Reading a nanobody interface on a thioredoxin-like protein

The surface this nanobody covers is largely nonpolar, made of helical side chains and several neighboring loops, with an acidic residue on one helix. It belongs to a thioredoxin-like fold domain-containing protein from Eubacteriales. Every structure and effect described here is computed, and none rests on a binding measurement.

Target sequence: MEIKLLGAKGCKVCQGLEQTLFDVLAELGVAAAVDKIDGVDDMVRYDVFALPGLVVNGQVKVSGRVPSKHEIAIWIKDASNAVG

Starting nanobody: QVQLVEYGGGSVQAGGYLRLSCVASGSVSRIKLIGWYRQAPGKERELVASIESDGGIEYADSVKGRFTISRDNAKNTVYLQMNSLKPEDTAVYYCAALVRGYLFTLYWGQGTQVTVSS

Co-folded model of the target and the binder:
């Protein structure tokens, strides 16, 4: 499972999303490669116009809002169950 | 809110030069990063050059040594000096700014056409 956190230096809500993501991964016992991406290039790549952004296995799950812990857990569970 | 307006596009022969300007207005003190992206027909939009509020500068490899980004904070203007232009530099050039707030938001200008004839 690959996860990209789209953020920027000084984005406090981006840091909060990072903390929540790691909490969910730990609670669910899911191993994931998490890349923290700062800057505009990946925003352009994923057609994201606002931070924070969360990308799971190449799919944008959220941009421009802070998702709930419950939403993140659903996305991680769905990605863990999507075999093949 | 930030508004961006590009100036300076046009047609030039290969080996020529152009200077683009991007004038920013609105909440300009919140700009974290401002720069230039370009999009050629049938291609994805790509970085050309950017400058961070702390002064950090980045260039695409394809333009290093030929293009220079600079800014005039008194005029809220960012410049792109384009020297030794090539036909592959033909594209719409967009100014973009990443703006700090509760959420960080990316604003775009309308774009200016640059055409380089061989």

Numbering runs sequentially along each chain, without an antibody scheme. At the start, the binder's CDR3 loop touches the target from Ala8 to Val13, at Val40 and Met43, and at Phe49, Leu51 and Gly64. The binder's CDR1 and framework lie against the target helix bearing Val40, Asp41 and Val44. Each variant makes one replacement in the current lead, the best design so far, and is compared with it.

What does Y102H do in the binder's CDR3? Prediction: it is computed to be strongly unfavorable. Tyr102 rests against the target's Val13, whereas the histidine variant cannot be placed on the target with confidence. A smaller, more polar ring may cover the valine poorly, though there is no reliable structure to confirm this.

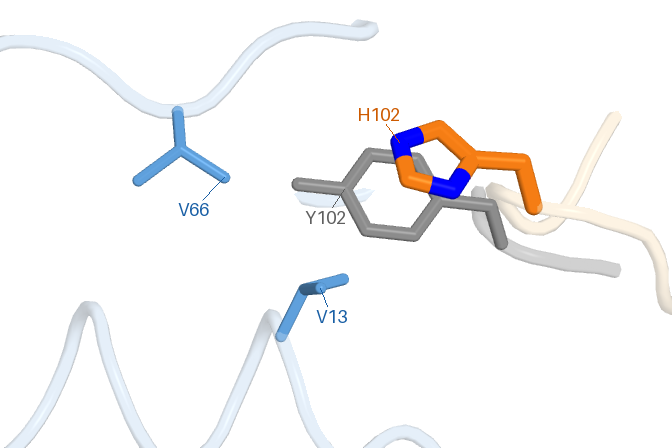
Y102H near target Val13 and Val66, with the old side chain in gray, the new one in orange and target residues in blue. In every panel, a dashed line is a polar contact in that particular model; the description keeps to bonds found in a majority of the models.

How does the neighboring replacement L103F fare? Prediction: it comes out ahead and becomes the current lead. Leucine reaches only the target's Gly64, while phenylalanine also meets Val13, Leu51, Pro52, Arg65 and Val66. The broad ring appears to fill a mostly nonpolar site between target loops that leucine leaves partly open.

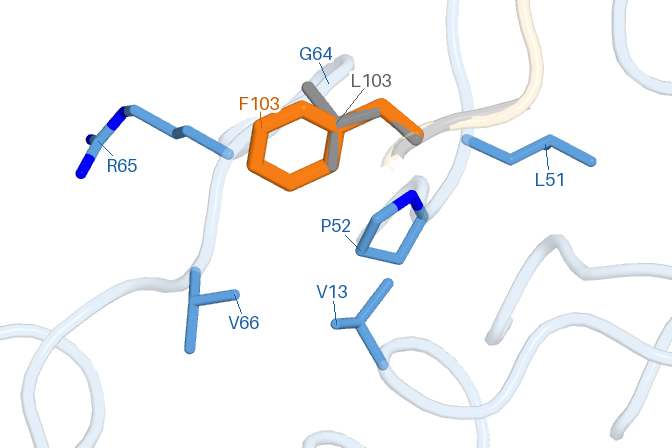
L103F with target Val13, Leu51, Pro52 and Gly64 to Val66.

What follows from L106V, further along CDR3? Prediction: the variant falls far behind. Leu106 lies against the target's Val40, Met43 and Phe49 and forms a backbone hydrogen bond with Phe49. Valine yields no trustworthy pose; being shorter and branched next to the backbone, it may fit this patch badly.

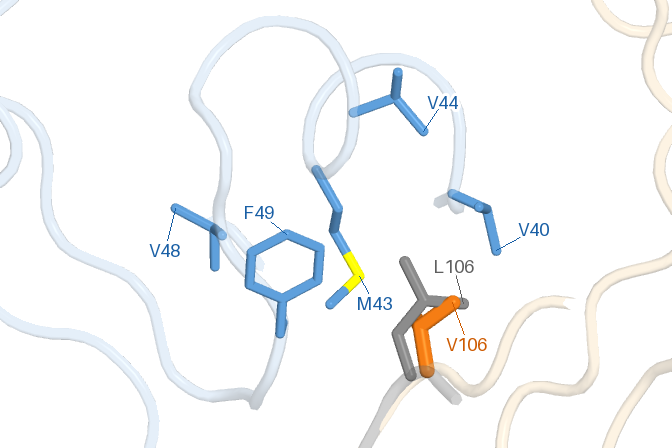
L106V with target Val40, Met43, Val44, Val48 and Phe49.

What happens with F103D? Prediction: the effect is computed to be very unfavorable. The ring that spans the target's Leu51, Pro52 and Gly64 to Val66 is gone, and the binding pose becomes uncertain. Burying a carboxylate among nonpolar groups is probably costly, even with the target's Arg65 nearby.

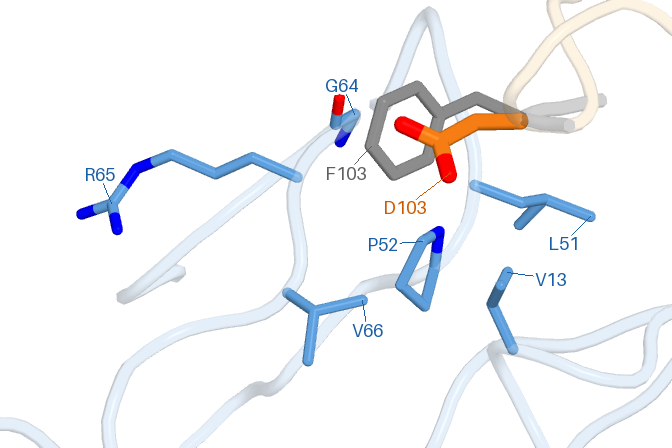
F103D with target Val13, Leu51, Pro52 and Gly64 to Val66.

Where does T105Y, also in CDR3, leave the design? Prediction: it comes out behind. Thr105 only grazes the target's Phe49 and Ala50, and tyrosine settles against Ala50. That firmer contact does not explain the loss, although a bulky ring may be awkward to accommodate here.

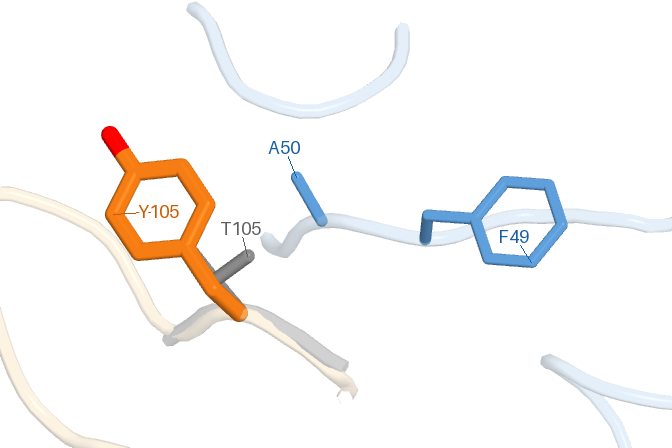
T105Y beside target Phe49 and Ala50.

What is the effect of K32Q in CDR1? Prediction: it is computed to be favorable, and the replacement joins L103F in the current lead. Lys32 leans on the target's Ala8, whereas glutamine hydrogen-bonds to the backbone of the target's Lys9. The neutral amide plausibly suits this loop by pairing with its backbone while removing a positive charge near that lysine.

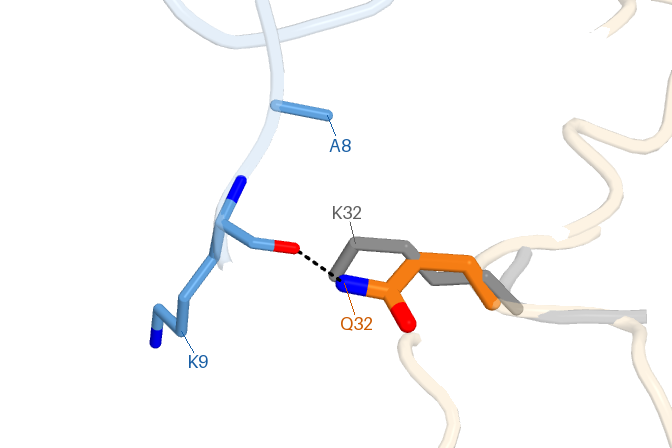
K32Q beside target Ala8 and Lys9.

How does L106I compare? Prediction: it lands far behind. Like leucine, isoleucine touches the target's Val40, Met43 and Phe49 and keeps the backbone hydrogen bond, so the contacts do not account for the result. The two are isomers, which suggests that the exact shape of the side chain matters here.

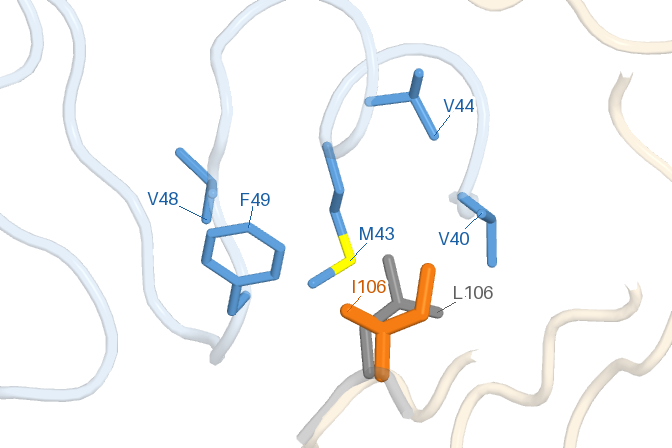
L106I with target Val40, Met43, Val44, Val48 and Phe49.

What does F104L do in the middle of CDR3? Prediction: it is computed to be highly unfavorable. Phe104 covers the target's Ala8, Gly10, Cys11 and Leu51, and its backbone bonds to that of Leu51. Leucine keeps the bond but loses Ala8 and Gly10, and the binder's Leu33 parts from the target's Val40. A flat ring seems better able to lie along these small loop residues.

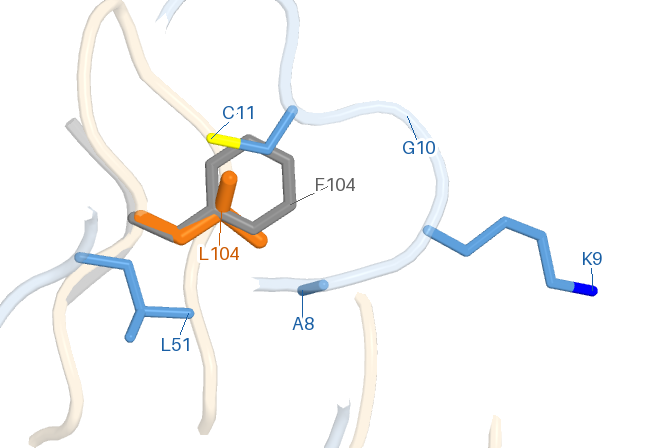
F104L with target Ala8 to Cys11 and Leu51.

How is F103R received? Prediction: it comes out well behind the current lead. Arginine touches the target's Gly64 and hydrogen-bonds to its backbone, but gives up the ring's other contacts. One bond apparently cannot repay the lost packing, and a positive charge near the target's Arg65 may add to the cost.

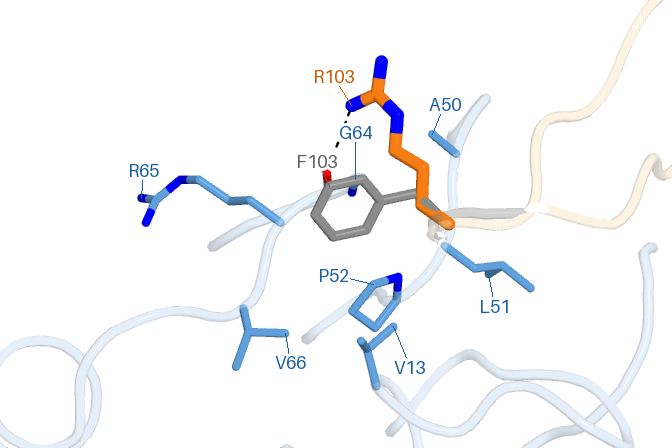
F103R with target Val13, Ala50 to Pro52 and Gly64 to Val66.

What comes of L33Y in CDR1? Prediction: this variant comes out ahead and becomes the current lead, retaining L103F and K32Q. Both leucine and tyrosine sit against the target's Val40. The ring may cover that valine more fully, but no new partner appears to explain the gain.

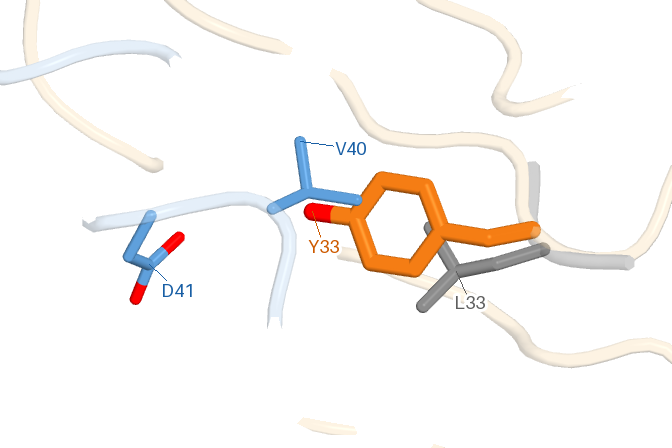
L33Y beside target Val40 and Asp41.

What does F103P change? Prediction: it is computed to be unfavorable. In the current lead, Phe103 contacts the target's Leu51, Pro52 and Gly64 to Val66; proline meets only Ala50 and Gly64. Elsewhere, the binder's Tyr37 loses its hydrogen bond to the target's Asp41, and binder Arg45 leaves target Val44. Binder Glu58 also moves away from the like charge of Asp41, but any relief seems too small to offset the lost packing.

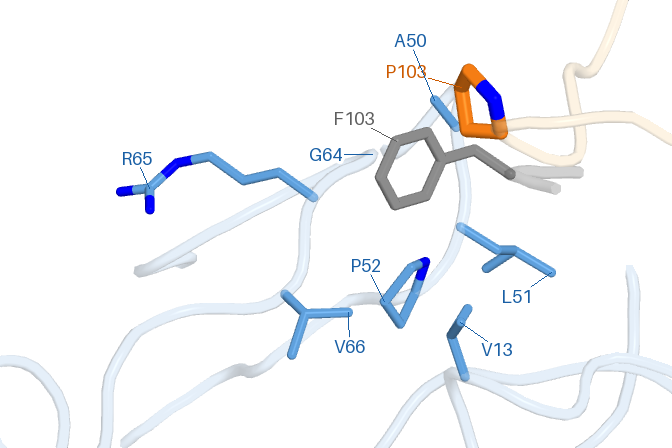
F103P with target Val13, Ala50 to Pro52 and Gly64 to Val66.

How does T105V fare? Prediction: it comes out about level, and the current lead keeps threonine. Valine has nearly the same shape and brushes the target's Phe49 and Ala50 just as lightly. The threonine hydroxyl therefore seems to contribute little.

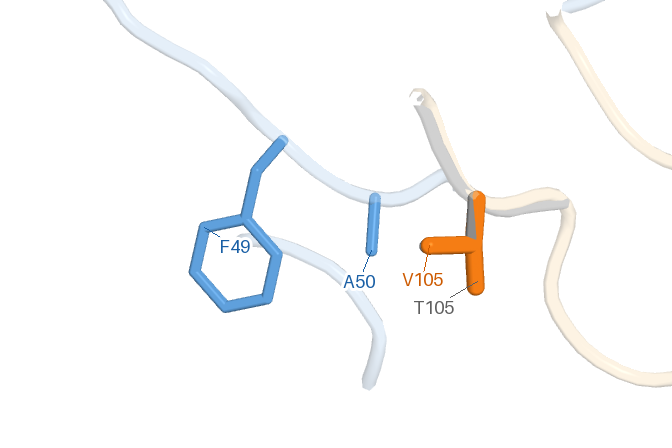
T105V beside target Phe49 and Ala50.

What is the result of F104M? Prediction: the variant falls behind. Methionine holds the target's Gly10, Cys11 and Leu51, along with the backbone bond, but misses Ala8. The binder's Tyr37 and Glu58 draw away from target Asp41, and its Leu106 loses target Met43. Keeping Gly10 may be why this flexible chain costs less than leucine does.

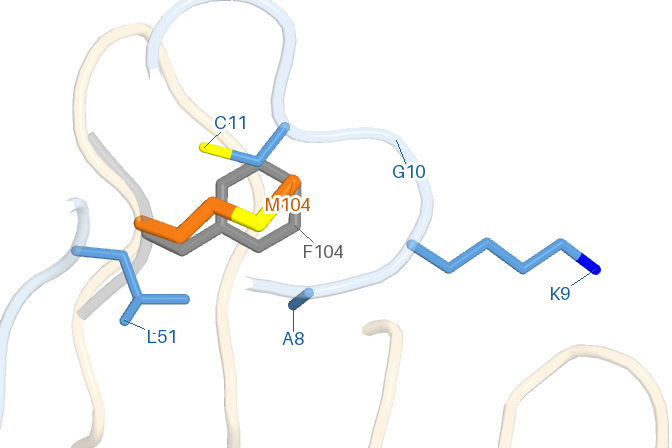
F104M with target Ala8 to Cys11 and Leu51.

And F104Q, at the same position? Prediction: it is computed to be strongly unfavorable. Glutamine retains the target's Cys11 and Leu51 and the backbone bond, while Ala8 and Gly10 are lost. The binder's Gln32 and Tyr37 also lose their hydrogen bonds to the target, and its Arg45 separates from target Val44. Incomplete filling here may unsettle distant parts of the interface.

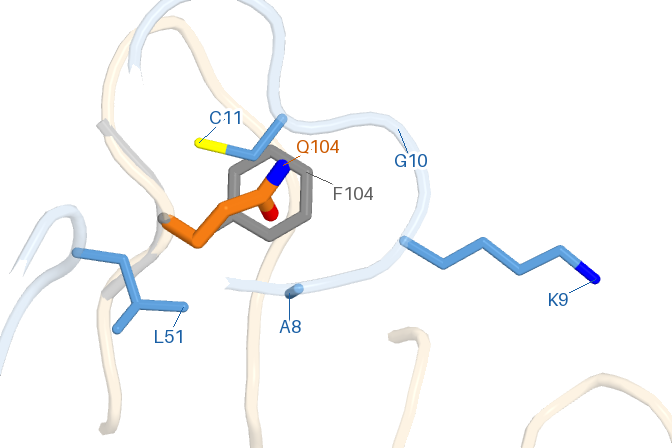
F104Q with target Ala8 to Cys11 and Leu51.

What does L106T bring? Prediction: it comes out far behind. Threonine keeps the target's Val40 and Met43 and the backbone pairing with Phe49, and adds another hydrogen bond to that residue's backbone. However, it no longer packs against Phe49, and the extra bond appears a poor substitute for leucine's nonpolar fit.

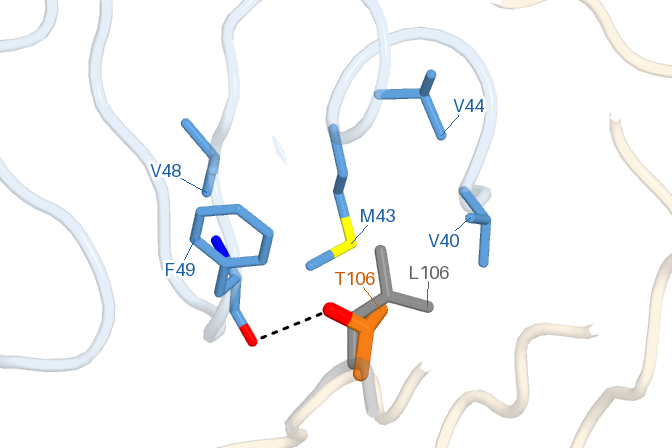
L106T with target Val40, Met43, Val44, Val48 and Phe49.

Where does F103Q stand? Prediction: it is computed to be unfavorable. Like arginine, glutamine contacts the target's Gly64 and bonds to its backbone while giving up the rest of the site. The binder's Arg45 also loses target Val44. The penalty is milder than with aspartate or arginine, consistent with charge being an added burden here.

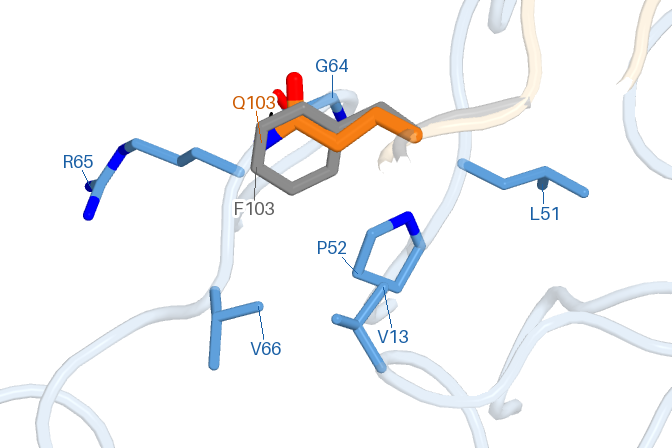
F103Q with target Val13, Leu51, Pro52 and Gly64 to Val66.

What happens in CDR1 with Q32Y? Prediction: the design comes out behind. Tyrosine lies against the target's Lys9 but lacks glutamine's hydrogen bond to that residue's backbone. Since the original lysine also offers only packing, the bond is a likely source of glutamine's advantage.

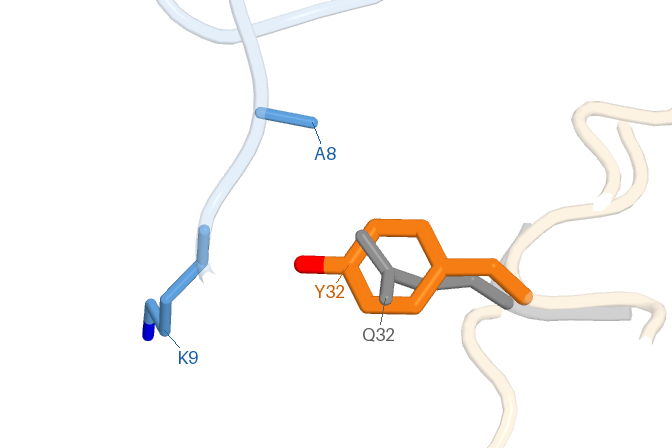
Q32Y beside target Ala8 and Lys9.

How does L106F turn out? Prediction: it is computed to be very unfavorable. Phenylalanine keeps all of leucine's contacts and adds the target's Val44, but the binder's Arg45 loses that same valine and its Tyr37 no longer bonds to target Asp41. The larger ring may crowd the framework away from the helix.

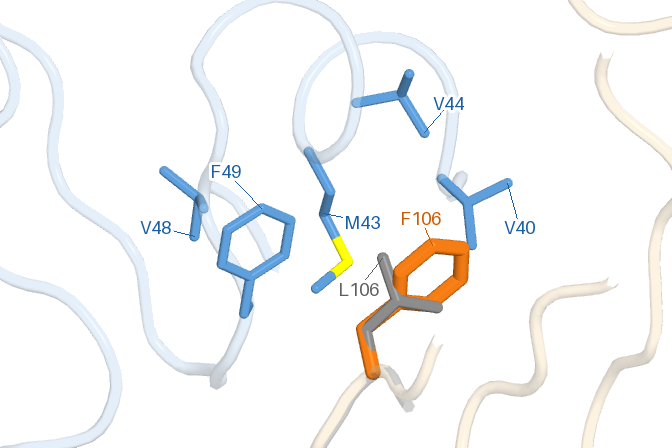
L106F with target Val40, Met43, Val44, Val48 and Phe49.

What does F104I do? Prediction: it falls far behind. Isoleucine keeps the target's Cys11 and Leu51 and the backbone bond but misses Ala8 and Gly10. The binder's Gln32 also loses its bond to target Lys9, and its Phe103 loses target Val66. Nonpolar character alone seems insufficient without the ring's reach.

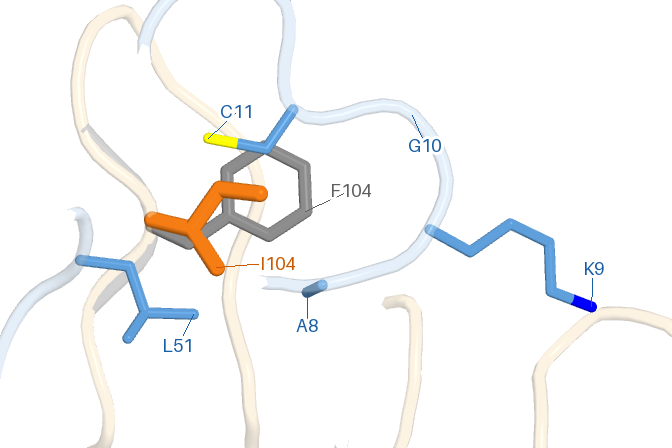
F104I with target Ala8 to Cys11 and Leu51.

The best design overall carries K32Q, L33Y and L103F. It comes out far ahead of the starting nanobody in the prediction, and its interface is modelled with confidence.

Final nanobody: QVQLVEYGGGSVQAGGYLRLSCVASGSVSRIQYIGWYRQAPGKERELVASIESDGGIEYADSVKGRFTISRDNAKNTVYLQMNSLKPEDTAVYYCAALVRGYFFTLYWGQGTQVTVSS

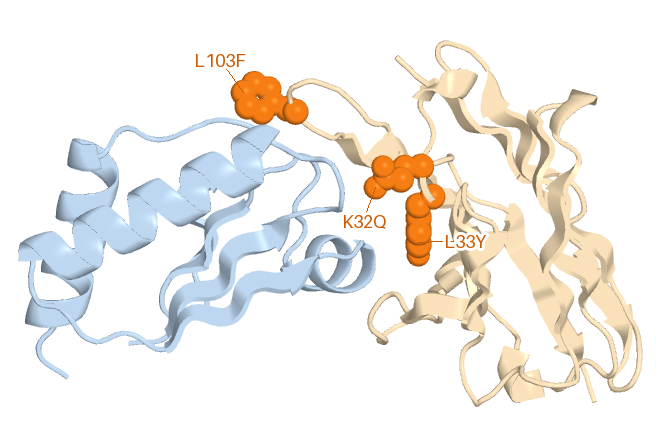
The final complex, with the target in pale blue, the binder in pale orange and side chains that differ from the start as orange spheres.

Against this target, the predictions favor a CDR3 of closely fitted, largely nonpolar side chains. Binder position 102 prefers tyrosine to histidine against target Val13. Position 103 wants phenylalanine between the target's Leu51, Pro52 and Gly64 to Val66, and position 104 wants another across Ala8, Gly10, Cys11 and Leu51. Position 106 needs leucine against target Val40, Met43 and Phe49. The backbones of binder residues 104 and 106 pair with the target, but those bonds do not rescue a poorly fitting side chain.

Around this core, the predictions favor glutamine at binder position 32 to bond with the target's Lys9 backbone, tyrosine at 33 over target Val40, and a compact threonine or valine at 105. The binder's Tyr37, Arg45, Leu98 and Trp108 also contact the target's helix, though no variant tests them. The changes to avoid are charged or polar residues or proline at 103, loss of the ring at 104, a bulky ring at 32 or 105, and any shorter, differently branched or larger substitute for leucine at 106.